Edits to a minibinder against a Maf-like protein

The target is a Maf-like protein from Rhabditida.

Target sequence: MKRNNEKYDVIIASDTVIYFDGEIVGKPEDAKDAFRTLQRLRGKEHLVYTGVALGYSDGSEEVFTEETRVEFGDYPDRIIKQYVDSGEPLTRAGSYGIQEYGAVFVRAIHGCFSNVVGLPIYRVHSALVAKGIL

Starting minibinder: MKVLIIFNKDGTVDVATDDGSARFDARSNKEALFLAATFLILSDAIPPSDDEDFKEAMEEFFRSDFSSLVLDIKRR

Predicted structure:
Amino acid sequence: MKRNNEKYDVIIASDTVIYFDGEIVGKPEDAKDAFRTLQRLRGKEHLVYTGVALGYSDGSEEVFTEETRVEFGDYPDRIIKQYVDSGEPLTRAGSYGIQEYGAVFVRAIHGCFSNVVGLPIYRVHSALVAKGIL
Amino acid sequence: MKVLIIFNKDGTVDVATDDGSARFDARSNKEALFLAATFLILSDAIPPSDDEDFKEAMEEFFRSDFSSLVLDIKRR
């Protein structure tokens, strides 16, 4: 993305993906795909990766990735069906959102919570402090 | 999910995700980061941004193949 650097202090861009069983797990195709995805992840761990690019007004840039490990619980099919029927998972990679009702599937995380939401705020904050913006 | 945040010199912060966008007044860059973080969690309750420069940047960014770049960076 390109903007006149006289108008901003920083541009922060990120993209978050879920990695499981050798594949990137994207948004579901439909409700049936969401259901199957939540069955696949049940009782297992997956990785959440976010690529972050910071663009500063002086023209310099920083790029990094953040990884968070997410542990799913052993939830019954009826809970998956209730969640899928809500429509919430249809717009989410991995068919869940930890910041919403999909939190019921997450037993534990190892790493940054906000990374699972979509932006690793701890590392972004650290970078902005080091740059003198915060 | 893709996220785009701009801390503007005029004291506003622009935020967009796959689900929507917003612009907030912020008294400092610290408050701007907090408001952006809150938007990521609670975006359904916030009206969309109407800034034309931000809309153009958002459209360009969300069309990009940023996921491929993320995977390339991880391999380095």

All structures and binding outcomes here are computed predictions, and none comes from an experiment.

Design 1. L4F and N29T are made in the starting binder, the first reference. Leu4, in its first strand, rests on the target's Met1. Asn29, in its first helix, hydrogen-bonds to the target's Asp9 and Ile133 backbone and lies against Ile133. In the modelled complex, the variant is predicted to bind less favorably than the reference. Phe4 moves onto the target's Ile11, and Thr29 keeps the Ile133 contacts but loses the bond to Asp9. That missing bond may contribute, as may the loss of packing between the binder's Ile5 and the target's Ile12.

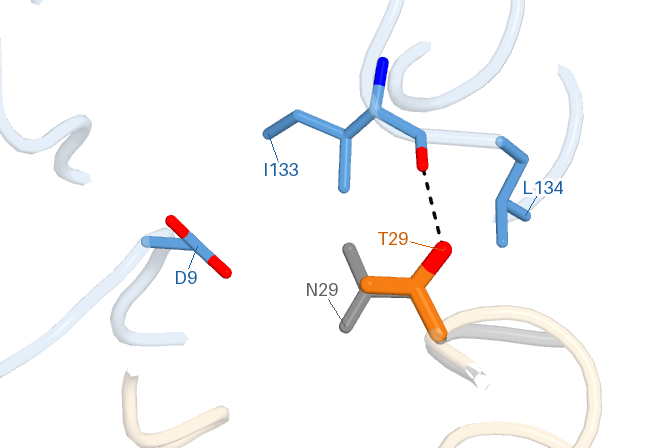
N29T near the target's Asp9, Ile133 and Leu134, with the old side chain gray, the new one orange and target residues blue. Each close-up shows one of several predicted models, with close polar atoms joined by dashes; the discussion ignores those that don't recur across predictions.

Design 2. N29L replaces the same asparagine, and K74V removes a third-helix lysine that packs against and hydrogen-bonds to the target's Tyr49. The predicted consequence for complex formation is a loss. Leu29 lies against the target's Ile133 and Leu134, and Val74 still touches Tyr49, but neither side chain can form hydrogen bonds. Nonpolar contact seems a poor substitute at one or both sites.

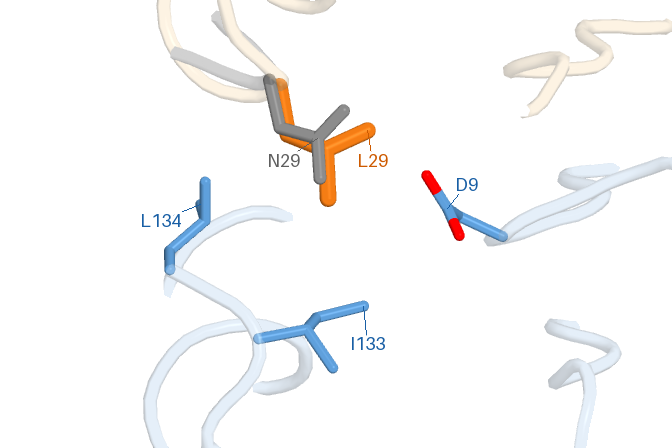
N29L beside the target's Asp9, Ile133 and Leu134.

Design 3. I5M and F7W alter the first strand where it pairs, backbone to backbone, with the target's strand. Ile5 packs on the target's Ile12, and Phe7 on Val10, Ile12 and Leu128. In short, the prediction is worse binding. The pairing and these contacts survive, and Trp7 also reaches the target's Leu134, although the binder's Asn8 loses a hydrogen bond to the target's Arg3. The contacts offer no clear explanation; the bulky indole or the flexible methionine may fit less well.

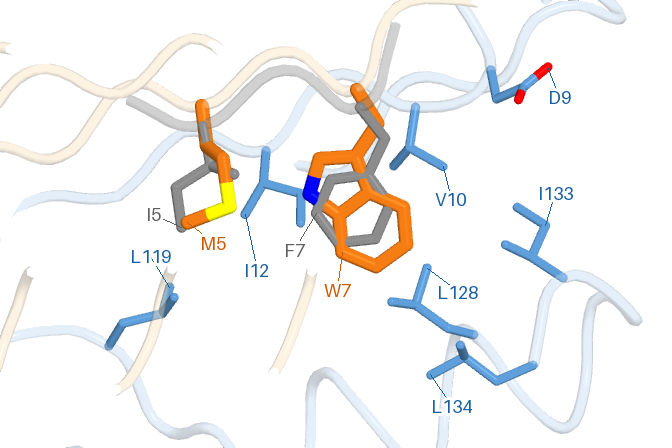
F7W and I5M among the target's Asp9, Val10, Ile12, Leu119, Leu128 and Leu134.

Design 4. F7I and F61T remove two aromatic rings, that of Phe7 on the target's Val10, Ile12 and Leu128, and that of Phe61, in the second helix, on the target's Ala13. Engagement with the target is predicted to intensify. Ile7 keeps the backbone bonds but packs only on Val10, and Thr61 just grazes Ala13. Meanwhile the binder's Ala37 and Phe62 gain contact with the target's Ile121 and Ser14, respectively. Smaller side chains may let the helices settle closer. Both edits are carried forward in the new reference.

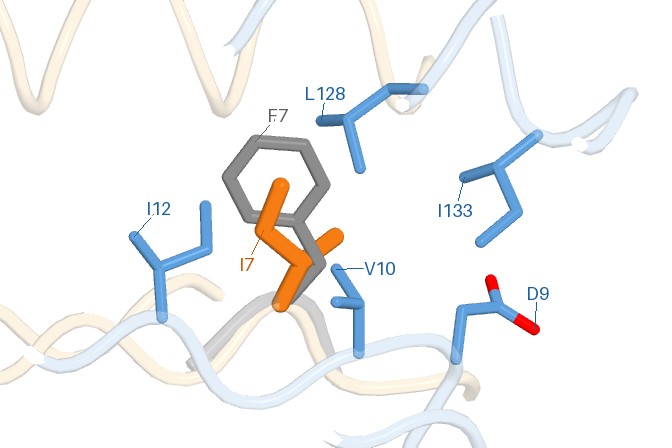
F7I with the target's Asp9, Val10, Ile12, Leu128 and Ile133.

Design 5. I7N replaces the isoleucine on the target's Val10, and F66L replaces a third-helix ring lying on the target's Ala13, Asp15 and Gly51. Swap these in and the result is predicted to be a far weaker binder. Asn7 holds the backbone bonds but no longer packs on Val10, while Leu66 touches Ala13, Ser14 and Asp15 and leaves Gly51. The binder's Asn29 also loses its bond to the target's Asp9. A polar amide probably suits this nonpolar spot badly, though the lost ring could matter too.

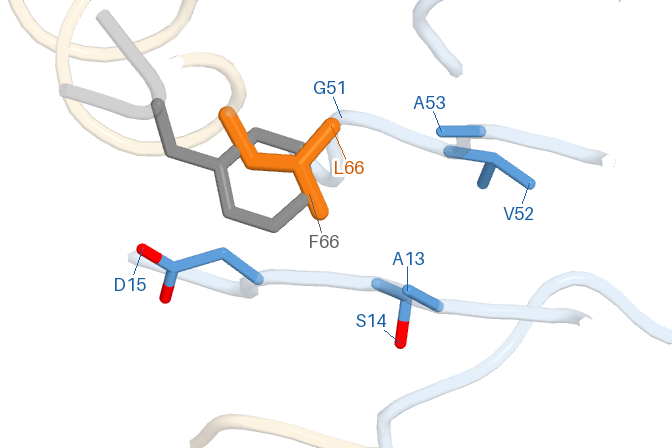
F66L near the target's Ala13, Ser14, Asp15 and Gly51.

Design 6. L33F enlarges a first-helix residue that touches the target's His125, and P48S changes a loop residue with no lasting target contact. For this binder, the pair is predicted to help binding. Phe33 spreads across the target's Ile12, Ile121, Val124, His125, Leu128 and Leu134, while Ser48 makes no stable contact. Filling this largely hydrophobic patch is a plausible reason, but an effect of the loop edit cannot be excluded. This design becomes the reference, with both edits retained.

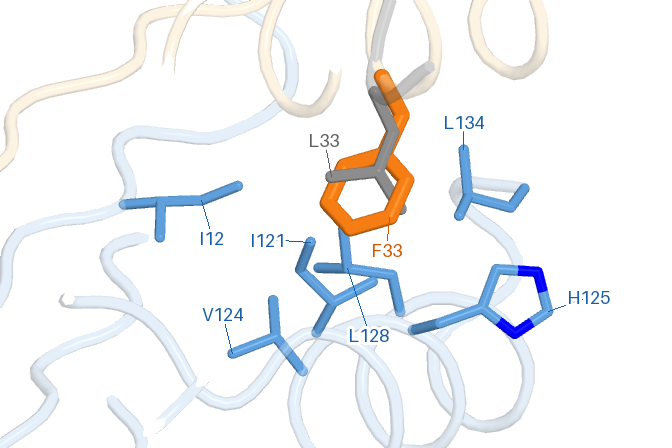
L33F against the target's Ile12, Ile121, Val124, His125, Leu128 and Leu134.

Design 7. V3A trims a strand residue whose backbone bonds to the target's Ser14. K9E reverses the charge of a loop lysine that lies along the target's Glu6, Lys7 and Tyr8 and forms a salt bridge with Asp9. In simulations, the variant is predicted to bind less favorably than the reference. Both positions keep their backbone bonds, but Glu9 leaves Glu6 and sets its negative charge near the target's Asp9. Repulsion is a likely cost, and alanine also favors a strand less than valine does.

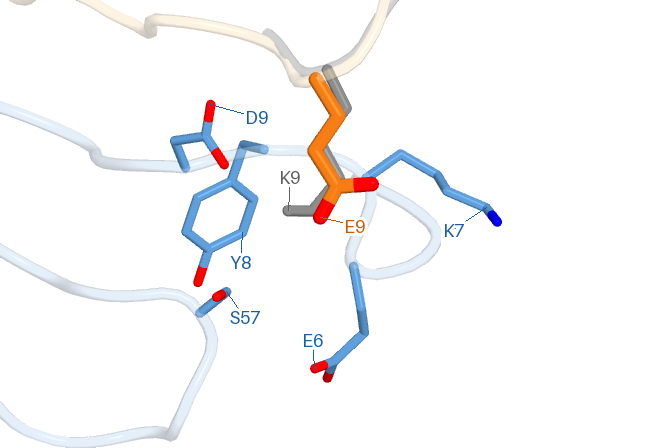
K9E beside the target's Glu6, Lys7, Tyr8 and Asp9.

Design 8. L4S replaces a leucine that now only brushes the target's Ile11, Ile12 and Ala13, and K9F replaces the lysine paired with the target's Asp9. The computed effect on complex formation is a large loss. Ser4 grazes Ile12 alone. Phe9 packs on the target's Lys7 and Asp9, but the salt bridge and the packing on Glu6 and Tyr8 are gone. This acidic spot appears to prefer a positive charge, and serine may also weaken the binder's strand.

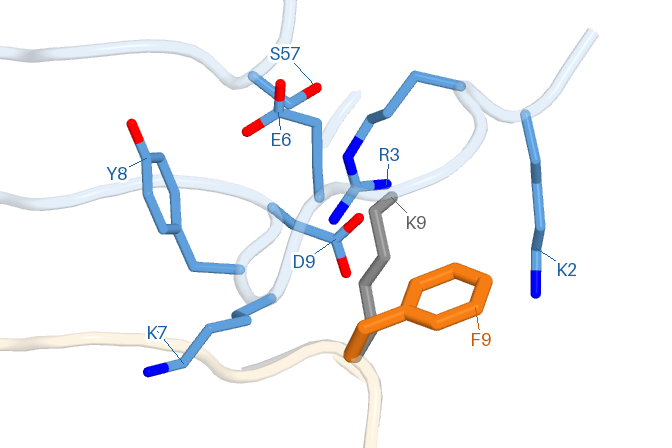
K9F near the target's Glu6, Lys7, Tyr8 and Asp9.

Design 9. M1R and I5F change strand residues whose backbones bond to the target's Thr16 and Ile12, with Ile5 also packing on Ile12. The short version is that binding is predicted to be much worse. Arg1 gains a hydrogen bond to the target's Val117 backbone but brings positive charge close to the target's Arg92. Phe5 adds the target's Leu119, while the binder's Phe33 loses Ile12. Charge repulsion and crowding between the two rings are both possible causes.

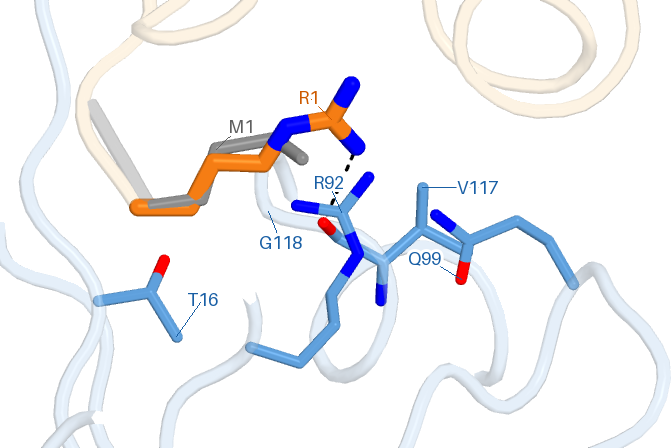
M1R with the target's Thr16, Arg92, Val117 and Gly118.

Design 10. L4D and K30S alter two marginal contacts, Leu4 on the target's Ile11, Ile12 and Ala13, and the first helix's Lys30 on the target's Leu134. The variant's engagement is expected to fade. Asp4 still skims Ile12 and Ala13, and Ser30 skims Leu134, so the contacts explain little. Aspartate is a poor strand former, and Leu4 may be supporting the binder's own fold.

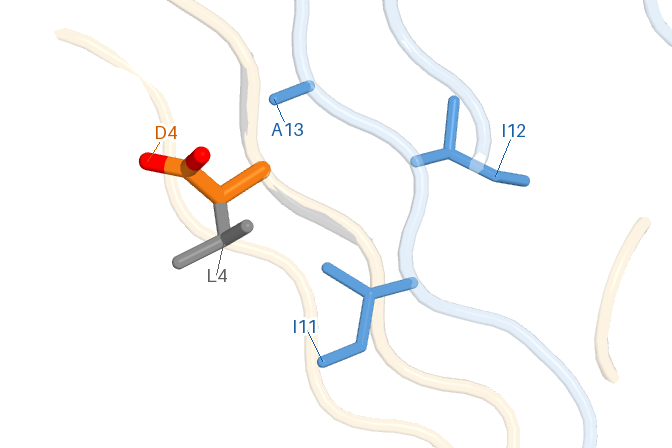
L4D alongside the target's Ile11, Ile12 and Ala13.

Design 11. F33H replaces the ring covering the hydrophobic patch around the target's Ile121 and Leu128, and I73L changes a third-helix residue that has no consistent target contact in the reference. With these swaps, the design is predicted to be a much weaker binder. The binder shifts on the target, His33 makes no lasting contact, and Leu73 meets the target's Thr65. The binder's Asp19 and Asn29 lose their bonds to the target's Arg92 and Asp9, respectively. Histidine is probably too polar for the patch.

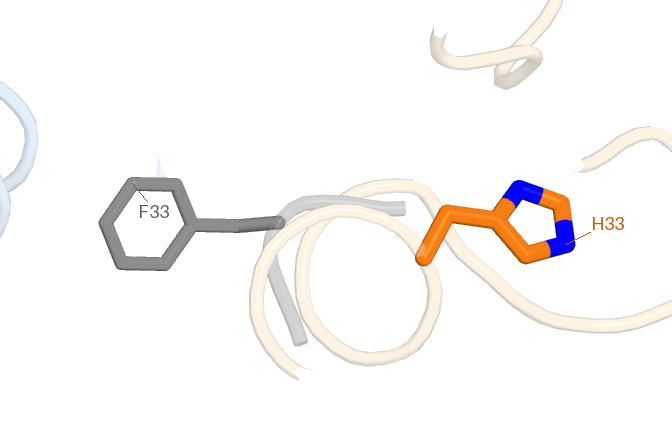
F33H, with the old binder laid onto the new pose and no target residue near enough to draw.

Design 12. I7T makes the residue on the target's Val10 more polar, and L71Q changes a third-helix leucine that now has no regular target contact. The pair is predicted to hinder binding severely. Thr7 keeps the pairing and the packing, and even adds a hydrogen bond to the Val10 backbone, while Gln71 stays off the target. The contacts do not account for the loss. As with Asn7, partly burying a polar group may be costly, or Gln71 may unsettle the binder itself.

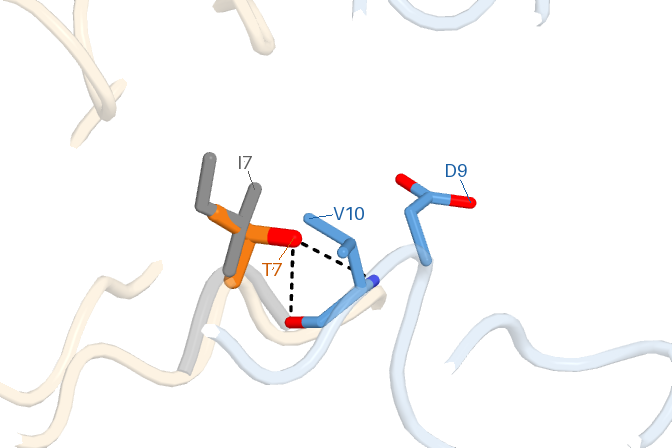
I7T next to the target's Asp9 and Val10.

Design 13. V3Q changes the valine paired with the target's Ser14, and I41N replaces a first-helix isoleucine that packs on the target's Ile121. In the modelled complex, the variant is expected to bind far less favorably than the reference. Gln3 adds a hydrogen bond to the target's Gly118 backbone, but Asn41 leaves Ile121 and only grazes Gln99 and Val117. The binder's Leu40 loses the target's Val117, and its Asp19 loses Arg92. One new hydrogen bond seems unable to repay the lost packing and salt bridge.

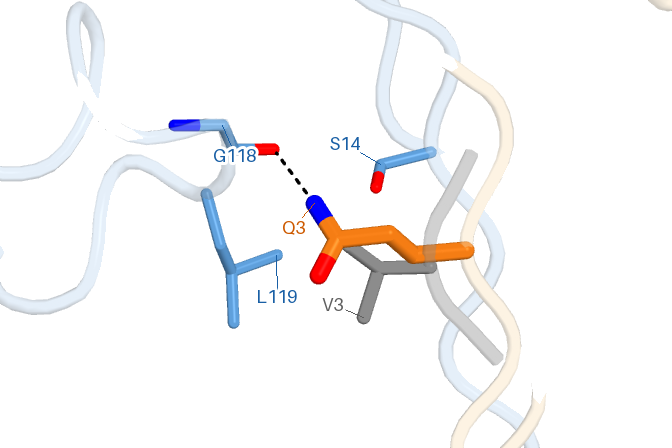
V3Q near the target's Ser14, Gly118 and Leu119.

Design 14. F33L returns the residue on the target's hydrophobic patch to leucine, and L69E puts a charge at a third-helix position without stable target contact. The predicted consequence for complex formation is no real difference. Leu33 packs only on the target's His125, and Glu69 makes no lasting contact. Unless Glu69 offsets a loss, the ring's wider reach is worth less than it looks, which leaves the source of the gain in design 6 uncertain. The reference is unchanged.

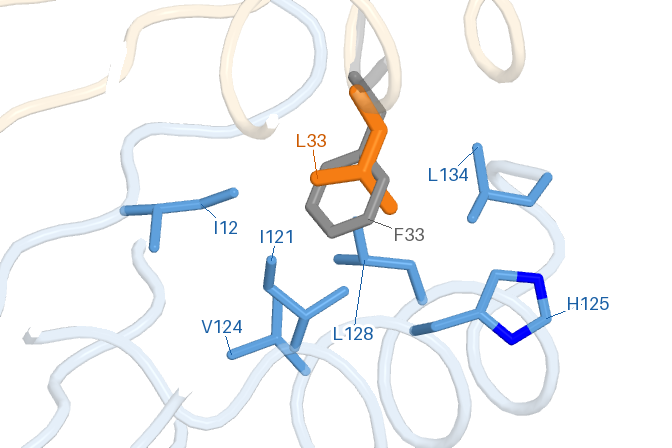
F33L by the target's Ile12, Ile121, Val124, His125, Leu128 and Leu134.

Design 15. L71F and K74R change two third-helix residues, neither in steady contact with the target in the reference. In brief, the prediction is little change in binding. Phe71 lands on the target's Asp15, Val17, Tyr49, Thr50 and Gly51, and the binder's Val70 gains the target's Gly51 and Val63, while Arg74 remains unengaged. Added contact in this region evidently need not bring a predicted benefit, and neither edit is kept.

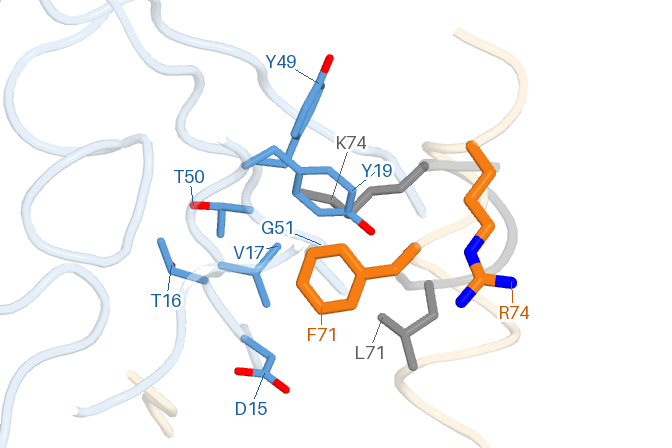
L71F and K74R with the target's Asp15, Val17, Tyr49, Thr50 and Gly51.

Design 16. S49L, in a loop, is combined with K74R, and neither original residue has a persistent target contact. Engagement is predicted to weaken. Neither new residue makes such a contact either, so the interface supplies no explanation. Leucine may disturb the loop, or Arg74 may carry a cost that Phe71 masks in design 15.

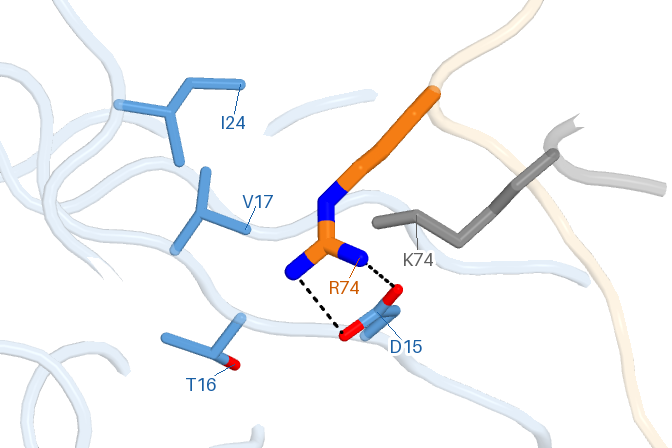
K74R near the target's Asp15, Thr16, Val17 and Ile24, with the old binder laid onto the new pose.

Design 17. V3T changes the strand residue bonded to the target's Ser14, and L69N changes the third-helix leucine that makes no regular target contact. Swap these in and the variant is predicted to bind much like the reference. Thr3 keeps the backbone bond and Asn69 stays off the target, though the binder's Leu40 loses the target's Val117. Threonine shares valine's branched, strand-favoring shape, which may be why it is tolerated. The reference stands.

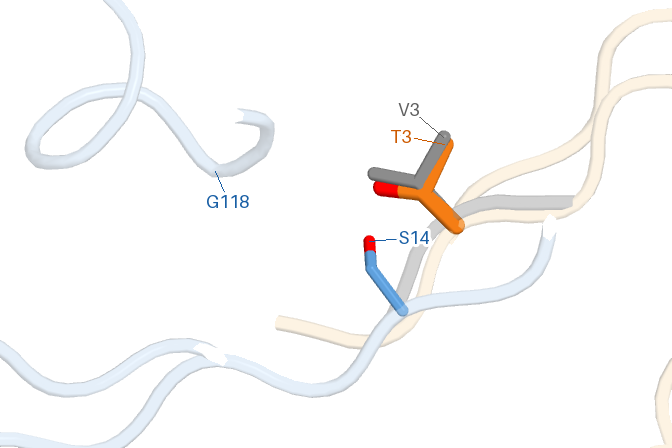
V3T beside the target's Ser14 and Gly118.

The best overall is design 6, which carries F7I, L33F, P48S and F61T. It is predicted to bind far better than the starting binder, and its interface is modelled with confidence.

Final sequence: MKVLIIINKDGTVDVATDDGSARFDARSNKEAFFLAATFLILSDAIPSSDDEDFKEAMEETFRSDFSSLVLDIKRR

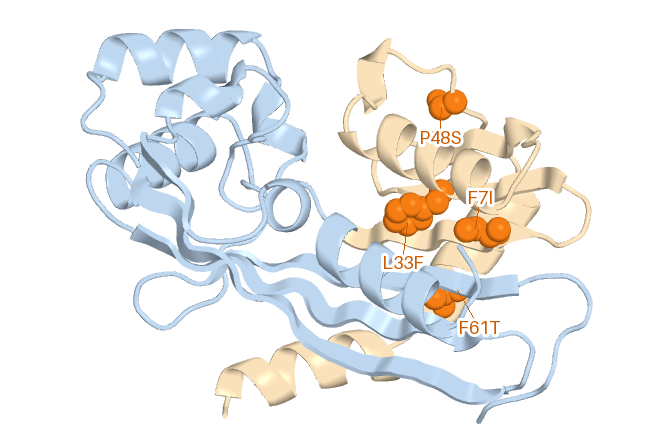
The final complex, with the target pale blue, the binder pale orange and the side chains that differ from the start as orange spheres.

The predictions favor a binder whose first strand pairs with the target's strand from Asp9 to Thr16, through the backbones of positions 1, 3, 5 and 7. Compact, branched side chains suit it: valine or threonine at 3, and isoleucine at 5 and 7, against the target's Ile12 and Val10. Leucine is preferred at 4 despite its light contact. The binder's first helix should present nonpolar residues to the patch around the target's Ile121, with phenylalanine or leucine at 33, isoleucine at 41 and Leu40 on the target's Val117 and Leu119. The binder's Phe62 and Phe66 cover the target's Ala13 to Asp15.

Around this core, the predictions favor keeping the binder's Lys9 and Asn29 on the target's Asp9, and its Asp18 and Asp19 paired with the target's Lys27 and Arg92. They argue against polar residues at binder positions 4, 7, 33 and 41, larger side chains at 5, tryptophan at 7, an acid near the target's Asp9 and a base near its Arg92. Because every edit is tested with a partner, these preferences are inferences, and extra contacts alone are an unreliable guide to predicted binding.